A minibinder against a DUF6461 domain-containing protein

The target, from Saccharopolyspora cebuensis: MSGGGERFSWLADPQLVMWCVTFVRGVSPVEALRRLGAEPVSEKLTAGEAASQPTADEGAWMARAAELDSGWSVVVELLSWQGARPALLELASADTEVVSVFLSGSGADVFHYAAGGKVVTWFEPTMPESCGGTEPDRFAAAMQRVGLGADEEFTSGPGGALELIRQEFGIELDRHLLLDAPLVAGLVRK

The starting binder, a helical protein of 63 residues: MTDEEFEKKLEKIEEELYKKAKNPEIAKLIAELKDIALKRAFPEDKELVLWFFEKQVEWVEKQ

The two are predicted to dock like this:
Amino acid sequence: MSGGGERFSWLADPQLVMWCVTFVRGVSPVEALRRLGAEPVSEKLTAGEAASQPTADEGAWMARAAELDSGWSVVVELLSWQGARPALLELASADTEVVSVFLSGSGADVFHYAAGGKVVTWFEPTMPESCGGTEPDRFAAAMQRVGLGADEEFTSGPGGALELIRQEFGIELDRHLLLDAPLVAGLVRK
Amino acid sequence: MTDEEFEKKLEKIEEELYKKAKNPEIAKLIAELKDIALKRAFPEDKELVLWFFEKQVEWVEKQ
Repeated sequence: MSGGGERFSWLADPQLVMWCVTFVRGVSPVEALRRLGAEPVSEKLTAGEAASQPTADEGAWMARAAELDSGWSVVVELLSWQGARPALLELASADTEVVSVFLSGSGADVFHYAAGGKVVTWFEPTMPESCGGTEPDRFAAAMQRVGLGADEEFTSGPGGALELIRQEFGIELDRHLLLDAPLVAGLVRK
Repeated sequence: MTDEEFEKKLEKIEEELYKKAKNPEIAKLIAELKDIALKRAFPEDKELVLWFFEKQVEWVEKQ
């Protein structure tokens, strides 16, 4: 029985597939975008507007970012996973902390915590015994509390990962922010 | 791995999706996601992208 299941019922939204949220402490949304390799543009875009942007080539797309009440900025990626690339997370965590979760919609999910230029912890929410980083056990107690224990037959999965982030970092995330709000946007180029 | 090897592995995954999916509309949606992922994957993302789609095959089989 997953804790916080109703809190994250919006995870079932069909628009949320192969998506990533990355939280960067104490930086502006513009800076968070740059740290994740997205060059800010002048427009604020909803998710639909970002997906509809004509780009000069097929190798460019939009990420979006917002400042949260918690003092973190979030970068939201749909059909994109800059925040799942460990080398980029190390760079993004310079002089700060970064938390990210990539969620595929089908159980290929990964959580990262990076600080001070290093990936401190990563694990797969659906299979938490798959883990690593310089301190793989850093969140073990928190993971047990939210149903992400390695001994769980069926973990709390994506909802558990978001609940862990809420409990450990004070970060609130909702569907309106992810999809409907016009946010600062940045261009990711391949 | 080479771009050629990566593309061949993704093609095999797509074949498995259509073979195993009970609902062909779901297989079609996943195949469209594969085309997007192929376009957006950096060279260092190839293993990660294959992992994404290997899990999709497992998932459709259970639906």

The target site combines nonpolar side chains (V17, M18, W61, L79, W81, F102, V110), a loop of small residues around S106 and A108, and the charged R85, E124 and K190. The binder meets it with its second and third helices and the loop between them. Every structure here is computed, and every verdict on binding comes from assessing those models rather than from measurement. All mutations are in the binder.

1. With L33F and E44A, the variant is predicted to bind much more weakly than the start. Binder L33 lies against target V17, and E44 forms a salt bridge with target R85. Phenylalanine adds bulk and alanine cannot pair with a charge. No reliable binding pose emerges, and either change could be responsible.

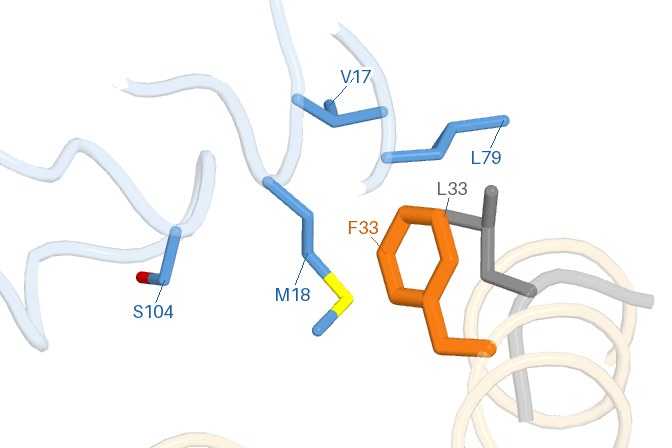
L33F near target V17, M18, L79 and S104, with the old side chain gray, the new one orange and target residues blue. In every panel, a dashed line is a polar contact in that particular model; some don't hold up in repeat predictions, and the text doesn't count them.

2. R40V with W59K also falls far behind in the prediction. Binder R40, in the second helix, rests on target W61 and W81 and hydrogen-bonds to the backbone of L79; W59, in the third, covers target S106. Valine has neither arginine's reach nor its donor groups, and lysine lacks a flat ring, which may explain why the model finds no convincing placement.

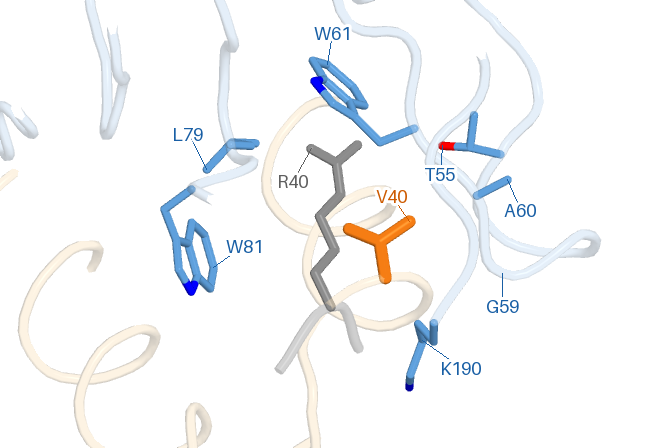
R40V near target W61, L79, W81 and K190.

3. The modelled interface deteriorates sharply with A41L and K55E, and the pose becomes uncertain. Binder A41 reaches target K190 through a backbone hydrogen bond, which a larger side chain might disturb by reshaping the loop. K55 lies on target A108, and glutamate there could be unwelcome near the target's acidic D109 and E124.

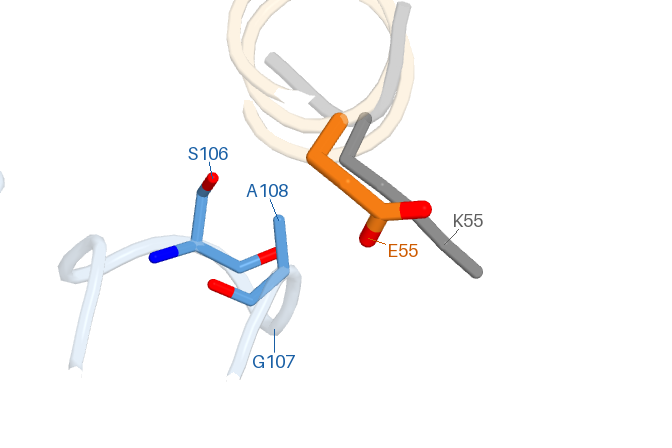
K55E, laid onto the earlier design's pose, near target S106, G107 and A108.

4. F42Q and W59N together give much weaker predicted binding. F42, in the binder's loop, sits against target W61, R189 and K190, while W59 meets target S106. Both aromatic rings give way to smaller amides, and the lost packing surface plausibly accounts for the lack of a dependable pose.

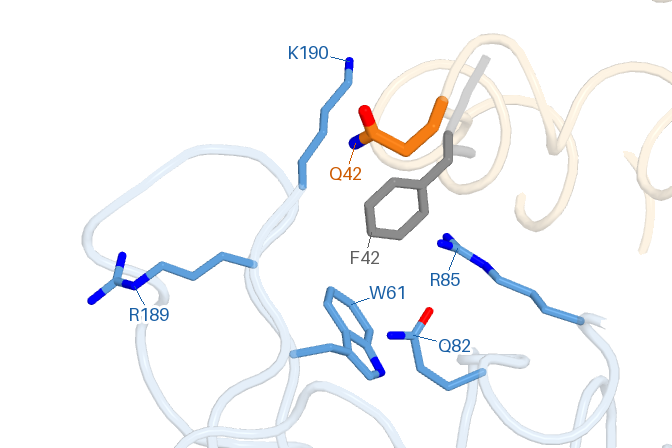
F42Q near target W61, Q82, R85, R189 and K190.

5. A variant carrying W51K and F52K comes out far behind in the prediction. In the third helix, W51 covers target A108, D109, V110 and E124, and F52 contacts target M18, W81 and F102. Lysines would bring charge into a largely nonpolar patch, a likely reason that docking becomes unreliable.

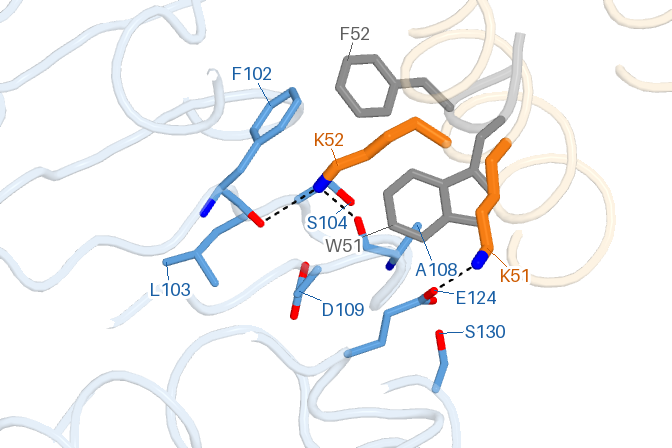
W51K and F52K near target F102, S104, A108, D109 and E124.

6. I36Y with F42V makes the modelled interface much worse, leaving no trustworthy pose. Tyrosine may crowd the spot where binder I36 meets target L79. Valine keeps position 42 nonpolar but is probably too short to span target W61, R189 and K190 as phenylalanine does.

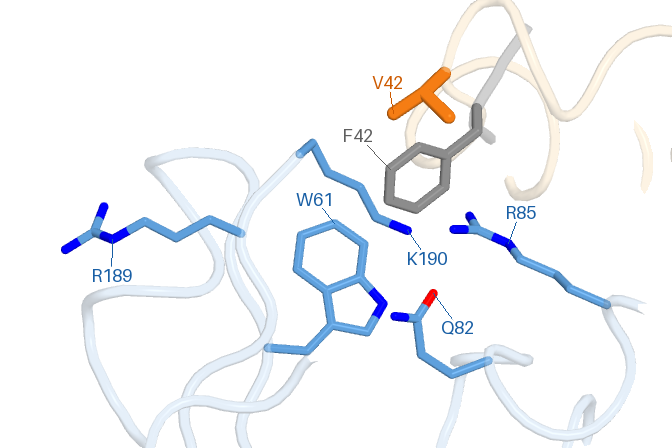
F42V near target W61, Q82, R85, R189 and K190.

7. With D35E and E58K, the binder is predicted to bind much more tightly. Neither original residue holds a steady contact; E35 still has none, and K58 only grazes target F154. Elsewhere, binder W51 gains target F102, F52 gains S104 and W59 gains F154, while V49 and F52 leave target W81 and F53 leaves M18. The benefit may be indirect: glutamate favors helices more than aspartate does, and the charge reversal may help seat the third helix. This becomes the best design so far, and both mutations are carried forward.

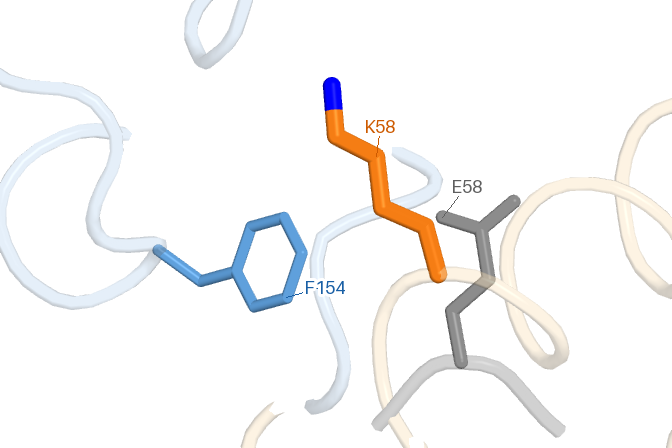
E58K near target F154.

8. Adding A41F and E44R puts the prediction far behind the best design so far, with no well-defined pose. A bulky ring enters the loop where binder A41 bonds to target K190 through its backbone. Arginine at position 44 replaces the salt bridge to target R85 with a probable repulsion.

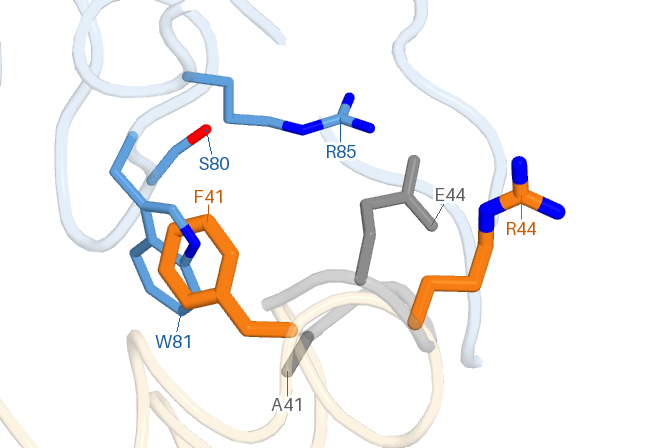
A41F and E44R, laid onto the earlier design's pose, near target S80, W81 and R85.

9. L38F, together with the reversion K58E, is predicted to bind much more weakly. The backbone hydrogen bond from binder L38 to target K190 dwindles to a glancing touch, and position 58 leaves target F154. Binder V49 and F53 regain their starting contacts, while W51 loses target F102, L48 loses W81 and K62 loses F154. This partial return to the starting arrangement suggests that K58 matters, though L38F prevents a clean test.

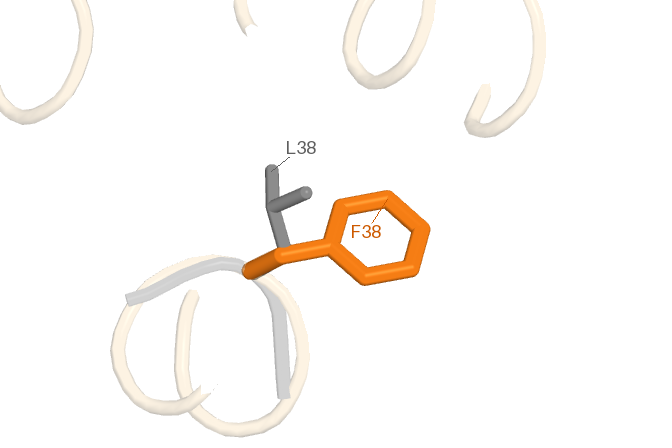
L38F, with no target residue close enough to be drawn.

10. The modelled interface deteriorates greatly with E7D and L33N. Position 7, in the first helix, makes no steady contact before or after. N33 still touches target M18 as L33 does, and binder K62 loses target F154. These small shifts do not explain so large a drop, although a polar amide is a poor partner for methionine and both new residues are weaker helix formers.

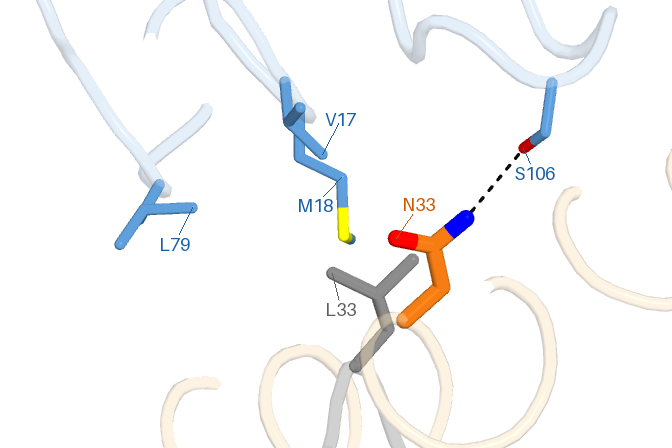
L33N near target V17, M18, L79 and S106.

11. K39R and R40Y lead to far weaker predicted binding and an unresolved pose. Binder K39 bonds to target K190 through its backbone, which arginine could also do. Suspicion therefore falls more on R40Y, since a rigid ring is unlikely to reproduce both arginine's packing on target W61, L79 and W81 and its hydrogen bond to the L79 backbone.

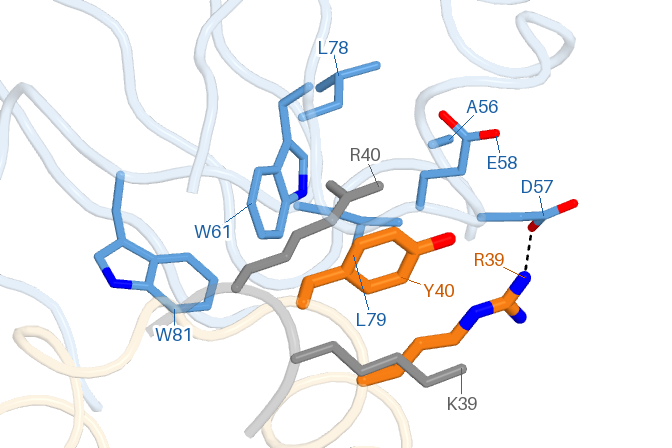
K39R and R40Y near target D57, E58, W61, L79 and W81.

12. R40F with F52V comes out far behind in the prediction. Binder F40 keeps target W61 and L79 but loses W81 and the hydrogen bond. The smaller V52 retains target F102 and A108 but no longer reaches M18 or S104. Binder I36 also leaves target L79, and K39 and A41 lose their bonds to K190. New contacts, from binder F42 to target R189 and from L48 to F102, apparently cannot compensate.

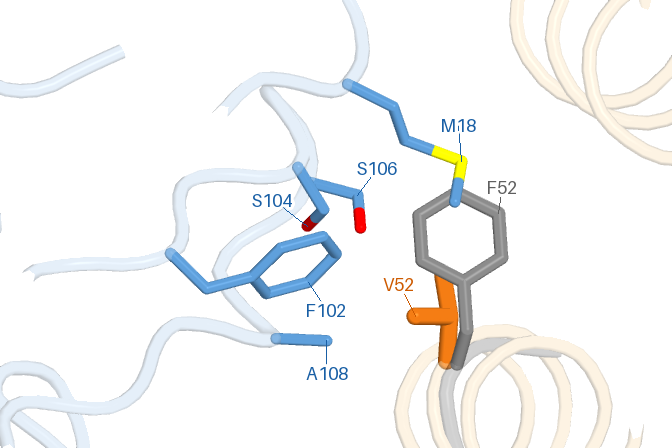
F52V near target M18, F102, S104, S106 and A108.

13. The modelled interface improves with E25K and F53L. Neither position touches the target steadily, before or after. Along the second helix, however, L33 gains target V17, I36 gains M18 and A37 gains W81. Meanwhile binder R40 and D45 lose their contacts with target W81, and E44 stops packing on R85. The helix seems to settle differently, but the contacts do not reveal which mutation helps. Both are kept in the new best design so far.

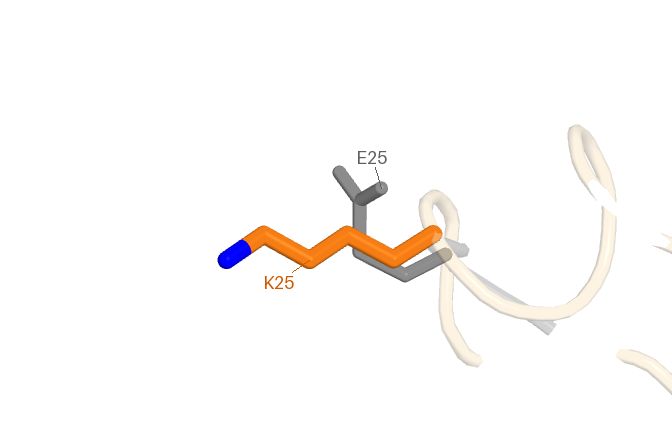
E25K, with no target residue close enough to be drawn.

14. With L33F and D45E, the variant is predicted to bind more weakly, and its pose shifts. Binder F33 keeps target M18 but trades V17 for F102, S104 and A108. The longer E45 gives up the salt bridge to target R85 and hydrogen-bonds to W81 instead. Binder F42 moves from target R85 toward V188 and R189, and K55 gains packing on E124, but A37 loses W81 and A41 its bond to K190. The larger side chains may push the binder from its preferred seat.

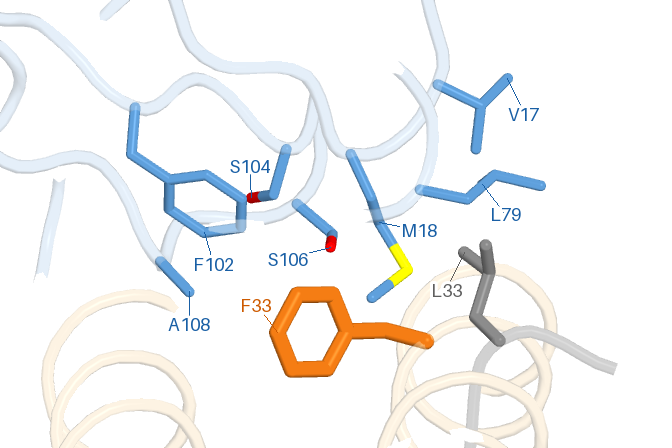
L33F near target V17, M18, F102, S104 and A108.

15. A41D and F52Y leave the variant far behind in the prediction, without a credible pose. Tyrosine adds a hydroxyl where binder F52 nestles among target M18, W81, F102 and A108, and burying it could be costly. Aspartate might also distort the loop that bonds to target K190, as suspected for the other replacements of A41.

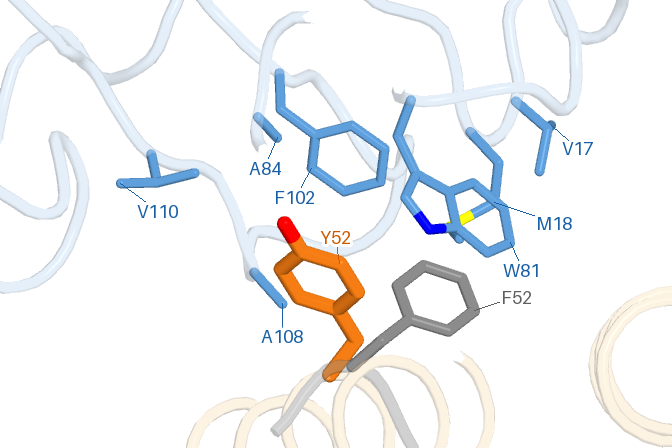
F52Y near target M18, W81, F102, A108 and V110.

The best design overall is variant 13, which carries E25K, D35E, F53L and E58K. It is predicted to bind much more tightly than the start, with a confidently modelled interface.

Its sequence: MTDEEFEKKLEKIEEELYKKAKNPKIAKLIAELKEIALKRAFPEDKELVLWFLEKQVKWVEKQ

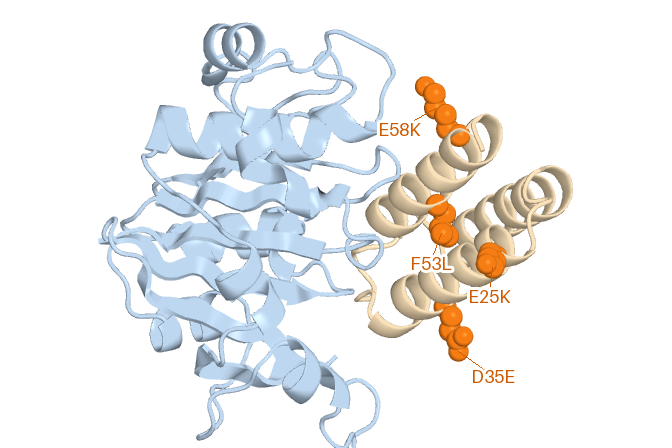
The final complex, with the target pale blue, the binder pale orange and side chains that differ from the start as orange spheres.

Because mutations come in pairs, preferences at single positions remain inferences. The predictions favor aliphatic binder residues, L33 and I36, against target V17, M18 and L79, and an arginine at 40 that lies on target W61 and bonds to the L79 backbone. In the loop they favor a small A41 with its backbone available to target K190, an aromatic F42 against W61, and acidic E44 and D45 facing R85.

In the third helix, they favor large rings: binder W51 and F52 on the target patch around F102 and A108, and W59 on S106 and F154. Binder K55 supplies a positive partner for target E124. The models disfavor variants that shrink these rings or make them polar, replace R40, enlarge positions 33 or 41, or remove the acids facing target R85. The predicted gains come from keeping these anchors and adjusting residues with little or no direct contact.